Student: The target is the transcriptional regulator MraZ: MLMGQYEHSIDPKNRINFPAKFREQLGESFILTVGLDECVAVYSAEEWDKLEQKINQLPMSRGRSIKRYFFSNAVTVEPDKQGRILLPTHLREYAHLEKDVIVTGASDHAEIWDVTRWQNYIGHLTSESVAEELDSLEF

The starting nanobody is: EVQLVESGGGLVQPGGSLRLSCVGSGRTSSIDMMGWYRQAPGQEPEFLARITRGGPTEYADSVKGRFTISRDLAKSTVYLQMDYLKPEDTAVYYCNAFFMRDVSEAWGQGTQVTVSS

The two are predicted to dock like this:
């Protein structure tokens, strides 16, 4: 189970030192693709295979665009000896990754966010959660 | 379960515009992506546009620059603005919701768009 947050910086060769605790759980190679938010999604080979199998069960005419979204943007990466991974240009552009990033766990996958976008995302979640609780605290 | 209802279809002349709406009801907070597809008679459904929960959008090349997907989260509504319509845009247009957790979909009943003189 992938949990926690880790701050890292992108180096001049477009690599980040990926968290060792996540590398232990994701394995020796793992998959980067587009996230549901403006972030990079990170899957183990096992979780990626499960996702692919489920998507392939969709009717081809309806499943094609979902597969294109996730699979055509996907790359397999292997950390180097220092535990760094290359962030492909198309994924850095999708997620607006410039310098400082957050690598966060999302249970069955991890996500790589631009720090500023992550902070804005968390701020909106906190405001929405408080608003929802106030609306539900009728008692 | 989620129910989707499309509206805004109709007859329009070439070069005209239409705005389709898709109102979601039920457990709409579980929706991870919303999108639009169309199907002409005898054709496979064609992906047009999608918007993910976080806001990113994607468009098919055939409609990029002419169609715009947007949403109103307060109304649980997704829109497809269609400009510069052509006869080849004639089809039934479907709203789609995708659920990542179980890799499943919900579909609307469709709304007819006819582009003709």
């Amino acid at each position: 189970m992938l949990m926690g947050q880790y701050e890292h910086s992108i180096d001049p060769k477009n690599r980040i030192n990926f968290p060792a605790k996540f590398r232990e759980q994701l394995g020796e190679s793992f998959i980067l693709t587009v996230g549901l938010d403006e972030c990079v999604a990170v899957y183990s080979a096992e979780e990626w295979d499960k996702l692919e199998q489920k998507i392939n069960q969709l009717p081809m005419s309806r499943g094609r665009s979902i597969k294109r979204y996730f699979f055509s943007n996907a790359v397999t990466v292997e950390p180097d000896k220092q535990g760094r991974i290359l962030l492909p240009t198309h994924l850095r552009e999708y997620a607006h990754l410039e310098k400082d990033v957050i690598v966060t766990g999302a249970s069955d996958h991890a996500e790589i966010w631009d720090v500023t976008r992550w902070q804005n995302y968390i701020g909106h979640l906190t405001s929405e959660s408080v608003a929802e609780e106030l609306d539900s605290l009728e008692f | 379960e989620v129910q989707l209802v499309e509206s805004g279809g109709g007859l329009v002349q070439p070069g005209g515009s239409l705005r389709l709406s898709c109102v979601g009801s039920g457990r709409t907070s579980s929706i991870d992506m919303m999108g639009w597809y169309r199907q002409a008679p005898g054709q496979e459904p064609e992906f047009l546009a999608r918007i993910t929960r976080g806001g990113p959008t994607e468009y098919a090349d055939s409609v990029k620059g002419r169609f715009t997907i947007s949403r109103d989260l307060a109304k649980s509504t997704v829109y497809l603005q269609m400009d510069y319509l052509k006869p080849e845009d004639t089809a039934v247009y479907y709203c789609n919701a995708f659920f990542m957790r179980d890799v499943s979909e919900a579909w609307g009943q469709g709304t007819q768009v006819t582009v003709s003189s």

All structures and binding effects discussed here are computed predictions, not measurements.

What do T57L and R101S do together, numbering sequentially along each chain?

Tutor: The binder's Thr57, in CDR2, has no lasting contact with MraZ, and Arg101, in CDR3, only grazes target Lys54. Predicted affinity is essentially unchanged, so the starting design stays. Leu57 and Ser101 engage the target just as little, while binder Arg50 loses contact with target Tyr69 and the Ser65 backbone.

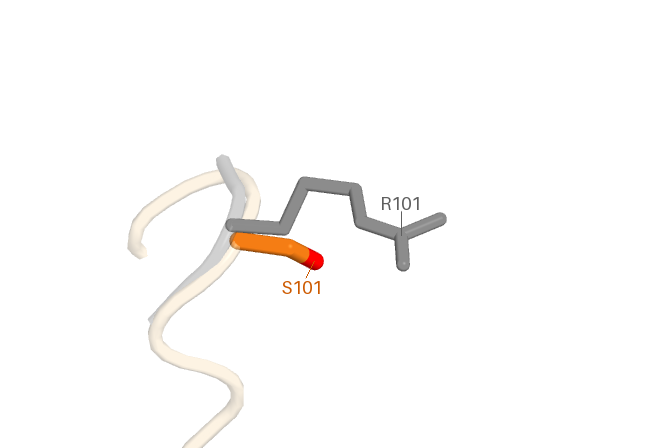
R101S, with the old side chain gray and the new one orange; target residues, blue in close-ups, are too distant to appear here. Dashes in these pictures mark polar contacts in a single prediction; only those that persist from model to model count as bonds in the text.

Student: What about E58D with E105F?

Tutor: Glu58 in CDR2 brushes target Arg68 and Tyr69. Glu105 in CDR3 lies against target Leu58 and forms a salt bridge with Arg62. This mutant is expected to be a stronger binder and becomes the best design so far. Asp58 makes no stable contact, while Phe105 rests on target Leu58, Arg62 and now Ile66. Covering nonpolar surface may outweigh the lost salt bridge, though neither replacement is tested alone.

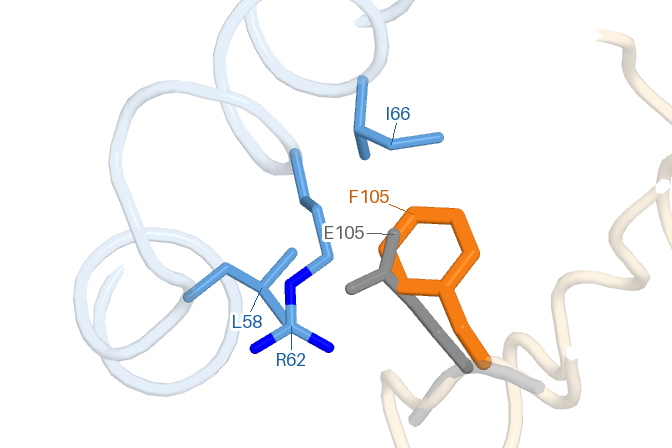
E105F beside target Leu58, Arg62 and Ile66.

Student: And M33I with P56Y?

Tutor: Met33 in CDR1 touches target Leu36, Ile66, Tyr69 and Phe70, and Pro56 in CDR2 touches target Glu38 and Tyr94. Predicted affinity decreases, so both are dropped. The model cannot place this mutant reliably. Branched isoleucine may fit worse than flexible methionine, or tyrosine may be too bulky.

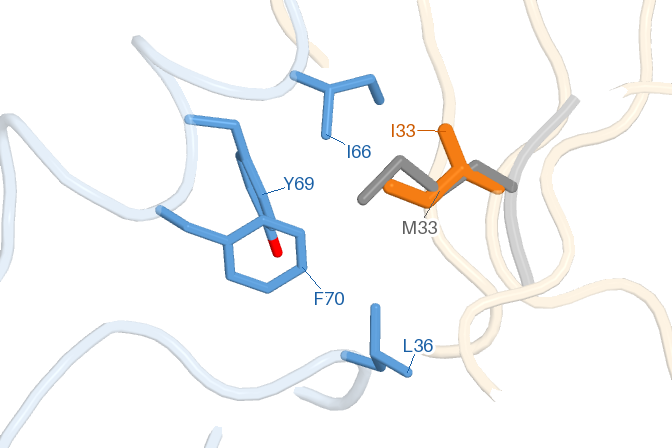
M33I with target Leu36, Ile66, Tyr69 and Phe70.

Student: How does P56T fare?

Tutor: It removes the same proline from target Glu38 and Tyr94. By the model, the mutant is less likely to bind, and it is set aside. Thr56 keeps Glu38, leaves Tyr94 and hydrogen-bonds to target Asp37. The nanobody shifts, its Met33 leaving target Phe70 and its Arg50 loosening on target Ser65, which may cost more than the new contacts repay.

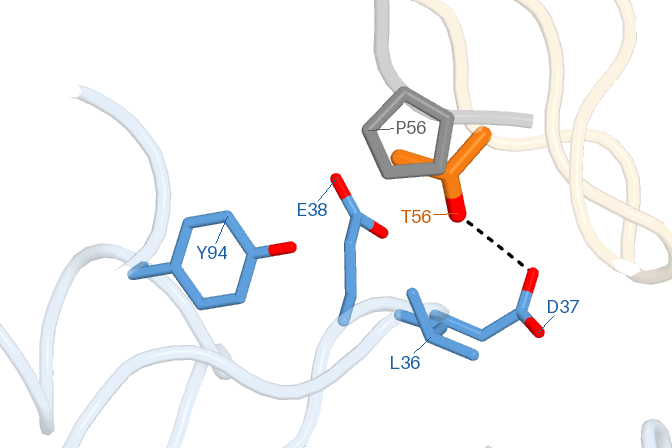
P56T near target Leu36, Asp37, Glu38 and Tyr94.

Student: What happens with G54M?

Tutor: Gly54 in CDR2 makes a backbone-to-backbone hydrogen bond with Leu36, in a target loop. The mutant is expected to be a weaker binder, so glycine stays. Met54 bonds to target Asp37 instead and reaches Tyr121 and His124, while the binder's Arg50, Thr52 and Pro56 each lose a contact. A side chain here probably disturbs the close approach of the backbones.

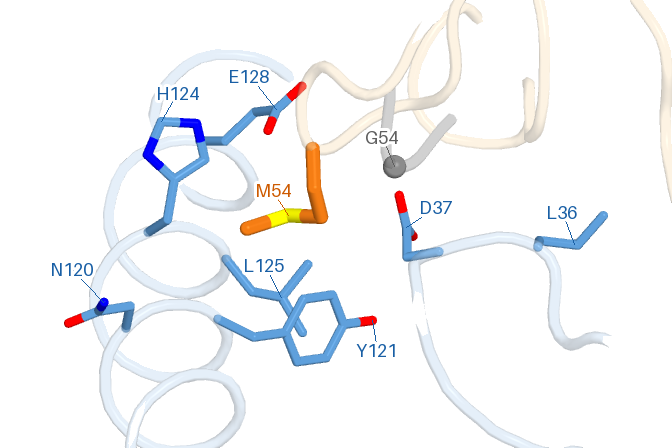
G54M among target residues including Leu36, Asp37, Tyr121 and His124.

Student: Suppose T52V and P56T come together?

Tutor: Thr52 in CDR2 sits against target Leu36 and Tyr69 and hydrogen-bonds to the Leu36 backbone, while Pro56 meets target Glu38 and Tyr94. Predicted affinity increases, and both replacements are carried forward. Val52 touches the same two residues without the hydrogen bond, and Thr56 now lies on Tyr94. Since P56T alone is unfavorable, valine appears to make the difference in this pairing, perhaps by better matching its hydrophobic neighbors.

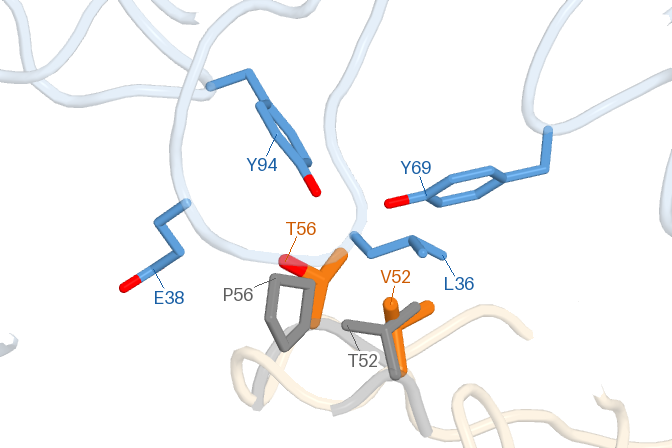
T52V and P56T with target Leu36, Glu38, Tyr69 and Tyr94.

Student: What of R50K with F98S?

Tutor: Arg50 in CDR2 hydrogen-bonds to the backbone and side chain of target Ser65 and leans on Tyr69. Phe98 in CDR3 covers target Ile66. The model makes this mutant far less likely to bind, and it is discarded. There is no trustworthy bound structure to inspect. Lysine may fail to reproduce arginine's hydrogen bonds, and serine may leave Ile66 uncovered.

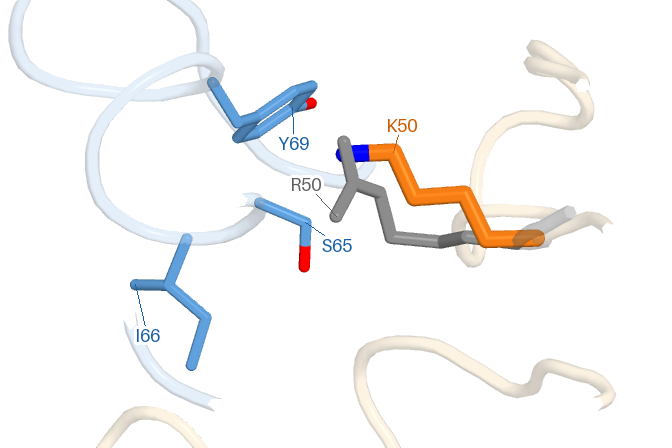
R50K beside target Ser65, Ile66 and Tyr69.

Student: And R53I with F98I?

Tutor: Arg53 in CDR2 only skims target Leu36 and Asp37, while Phe98 rests on target Ile66. Predicted affinity decreases sharply, so neither is kept. Again the placement is too uncertain to give contacts. Losing the ring at 98 is a shared suspect, but Arg53 could matter too.

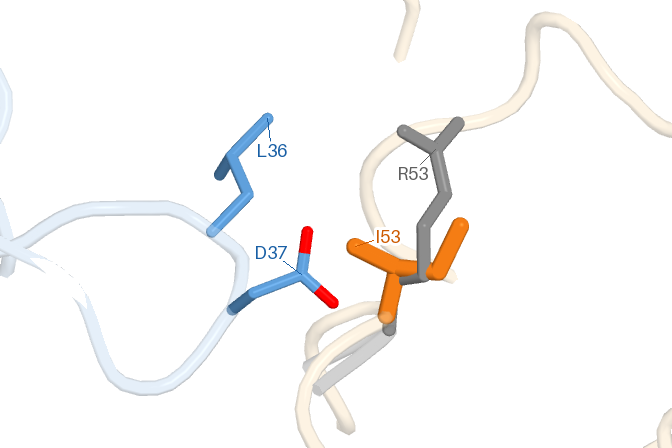
R53I next to target Leu36 and Asp37.

Student: What does T57L do alone?

Tutor: Binder Thr57 still has no steady partner on MraZ. The mutant is more likely to bind, by the model, and is now the best design so far. Leu57 has no steady partner either, but hydrogen bonds appear from binder Thr56 to target Tyr94 and from framework Tyr37 to the target's Arg62 backbone. Binder Arg50 gains target Ile66 while losing Tyr69 and the Ser65 backbone. The effect seems indirect, and its absence earlier could reflect either different neighbors or the accompanying R101S.

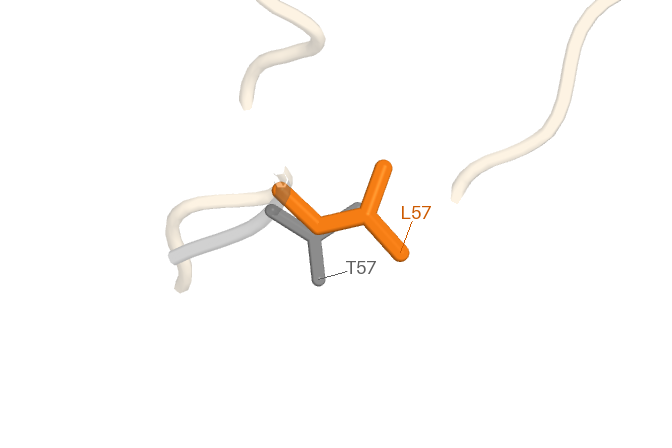
T57L, with no target residue near enough to draw.

Student: How about V103I with F105W?

Tutor: In CDR3, Val103 nestles against target Lys54, Ile55 and Leu58, and Phe105 against target Leu58, Arg62 and Ile66. A much weaker binder is expected, so both old residues remain. The larger side chains keep the same partners, while binder Arg50 loses target Ile66 and framework Glu44 bonds to target Ser61. Crowding is possible, but these contacts don't explain so large a drop.

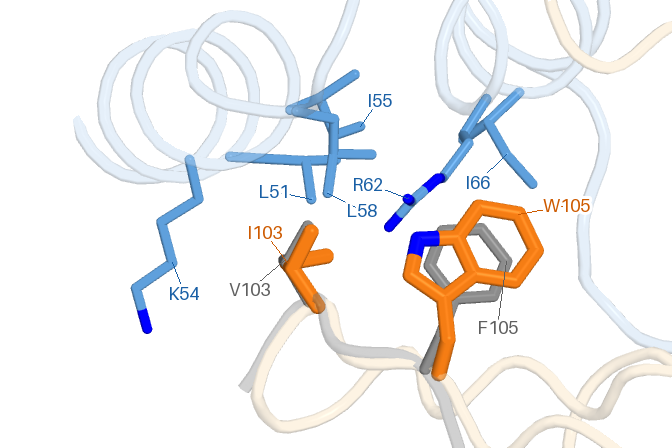
V103I and F105W with target Leu51, Lys54, Ile55, Leu58, Arg62 and Ile66.

Student: And R101N?

Tutor: Binder Arg101 has just a glancing contact with target Lys54. The model finds the mutant about as likely to bind, and the best design so far stands. Asn101 grazes Lys54 too, and framework Val78 picks up target Phe139. As with serine earlier, the position looks peripheral.

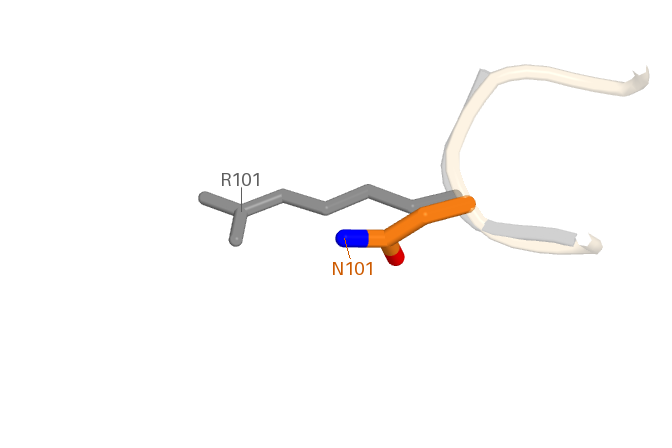
R101N, with no target residue within drawing distance.

Student: What comes of R53I with F105D?

Tutor: Binder Arg53 now lies on target Leu36 and forms a salt bridge with Asp37, while Phe105 covers target Leu58, Arg62 and Ile66. There is a large decrease in predicted affinity, and the pair is dropped. The nanobody shifts. Ile53 keeps only Leu36, and Asp105 pairs with Arg62 but abandons Leu58 and Ile66. That new charge pair apparently cannot offset the lost nonpolar cover and Asp37 bridge, whose shares can't be separated.

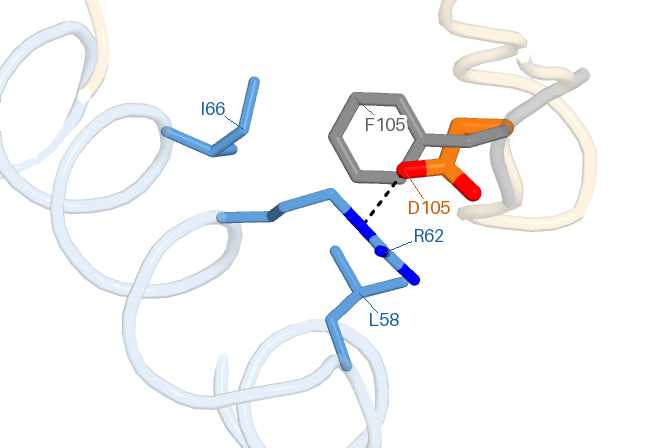
F105D beside target Leu58, Arg62 and Ile66.

Student: What about D32S with F98V?

Tutor: Asp32 in CDR1 touches target Leu36, and Phe98 touches target Ile66. This mutant is expected to be a far weaker binder and is not adopted. Both smaller residues keep their partners, but the nanobody repositions, and its Met100 trades target Leu51 for Ile66. Every mutant that shrinks Phe98 fares badly, suggesting its bulk matters, though each carries a second replacement.

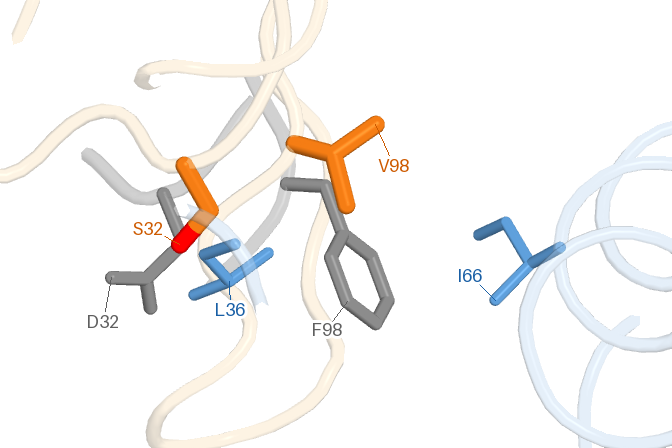
D32S and F98V with target Leu36 and Ile66.

Student: How does G54I turn out?

Tutor: Binder Gly54 still holds its backbone hydrogen bond to target Leu36. Binding is much less likely, by the model, so glycine is retained. No dependable complex emerges. Taken with methionine, this suggests little room here, with isoleucine's branch near the backbone especially awkward.

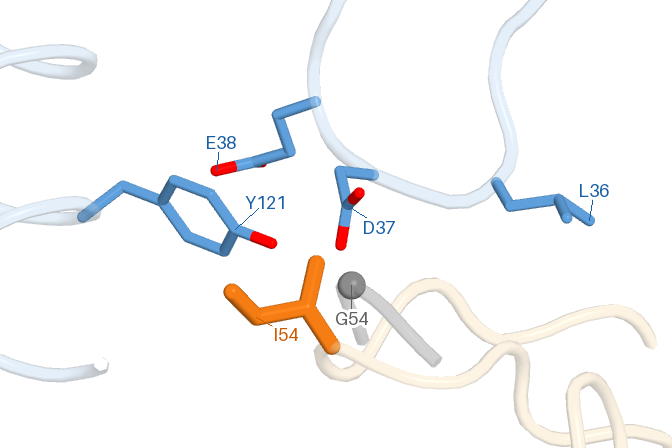
G54I near target Leu36, Asp37, Glu38 and Tyr121.

Student: And M100R?

Tutor: Met100 in CDR3 sits among target Leu36, Leu51 and Phe70. Predicted affinity decreases greatly, and methionine stays. Arg100 forms a salt bridge with target Asp108 but loses Leu51, and the binder's Tyr37 and Arg50 each lose a contact. Placing a charge in this hydrophobic patch probably costs more than the bridge returns.

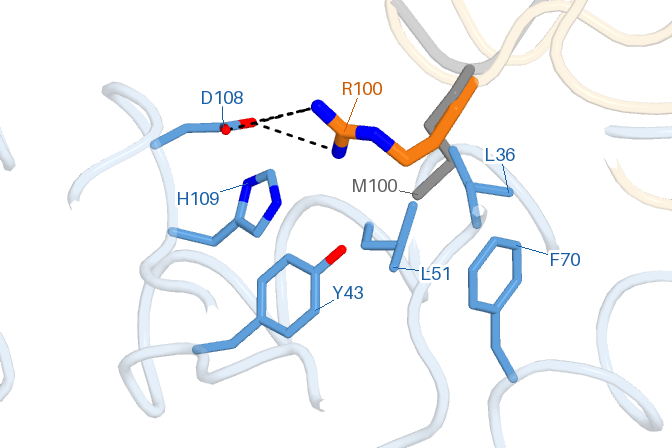
M100R with target Leu36, Tyr43, Leu51, Phe70, Asp108 and His109.

Student: Which design is best overall?

Tutor: The one carrying T52V, P56T, T57L, E58D and E105F. It is expected to be a much stronger binder than the start, with moderate confidence in its modelled interface. Its sequence is: EVQLVESGGGLVQPGGSLRLSCVGSGRTSSIDMMGWYRQAPGQEPEFLARIVRGGTLDYADSVKGRFTISRDLAKSTVYLQMDYLKPEDTAVYYCNAFFMRDVSFAWGQGTQVTVSS

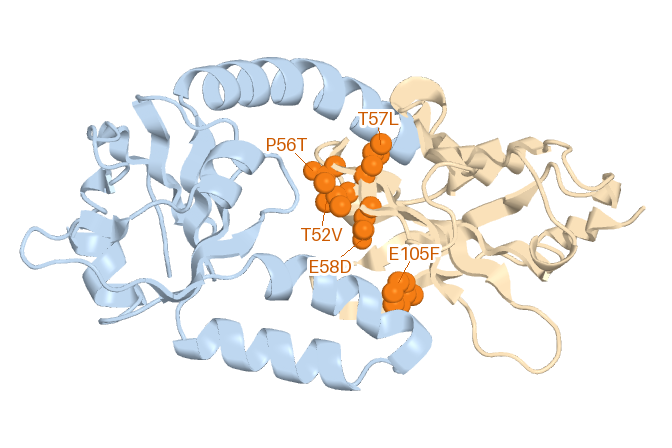
The final complex, with MraZ pale blue, the nanobody pale orange and side chains that differ from the start as orange spheres.

Student: So what does MraZ want from a binder?

Tutor: The predictions favor hydrophobic cover of its helical surface and adjoining loops: binder Met100 on target Leu36, Leu51 and Phe70, Met33 and Phe98 around target Ile66, and Val103 and Phe105 around target Leu58. In CDR2 they favor valine at 52 and glycine at 54 against target Leu36, threonine at 56 when Val52 accompanies it, and leucine at 57, apparently indirectly. Polar contacts complete the modelled interface, linking binder Tyr37 and Arg50 to target Ser65, Arg53 to target Asp37, and Asp58 to target Arg68.

The predictions most clearly disfavor a bulky side chain at 54 or arginine at 100. With less certainty, since the replacements come in pairs, they also disfavor shrinking Phe98, enlarging 103 and 105 together, or giving up the ring at 105 for a salt bridge.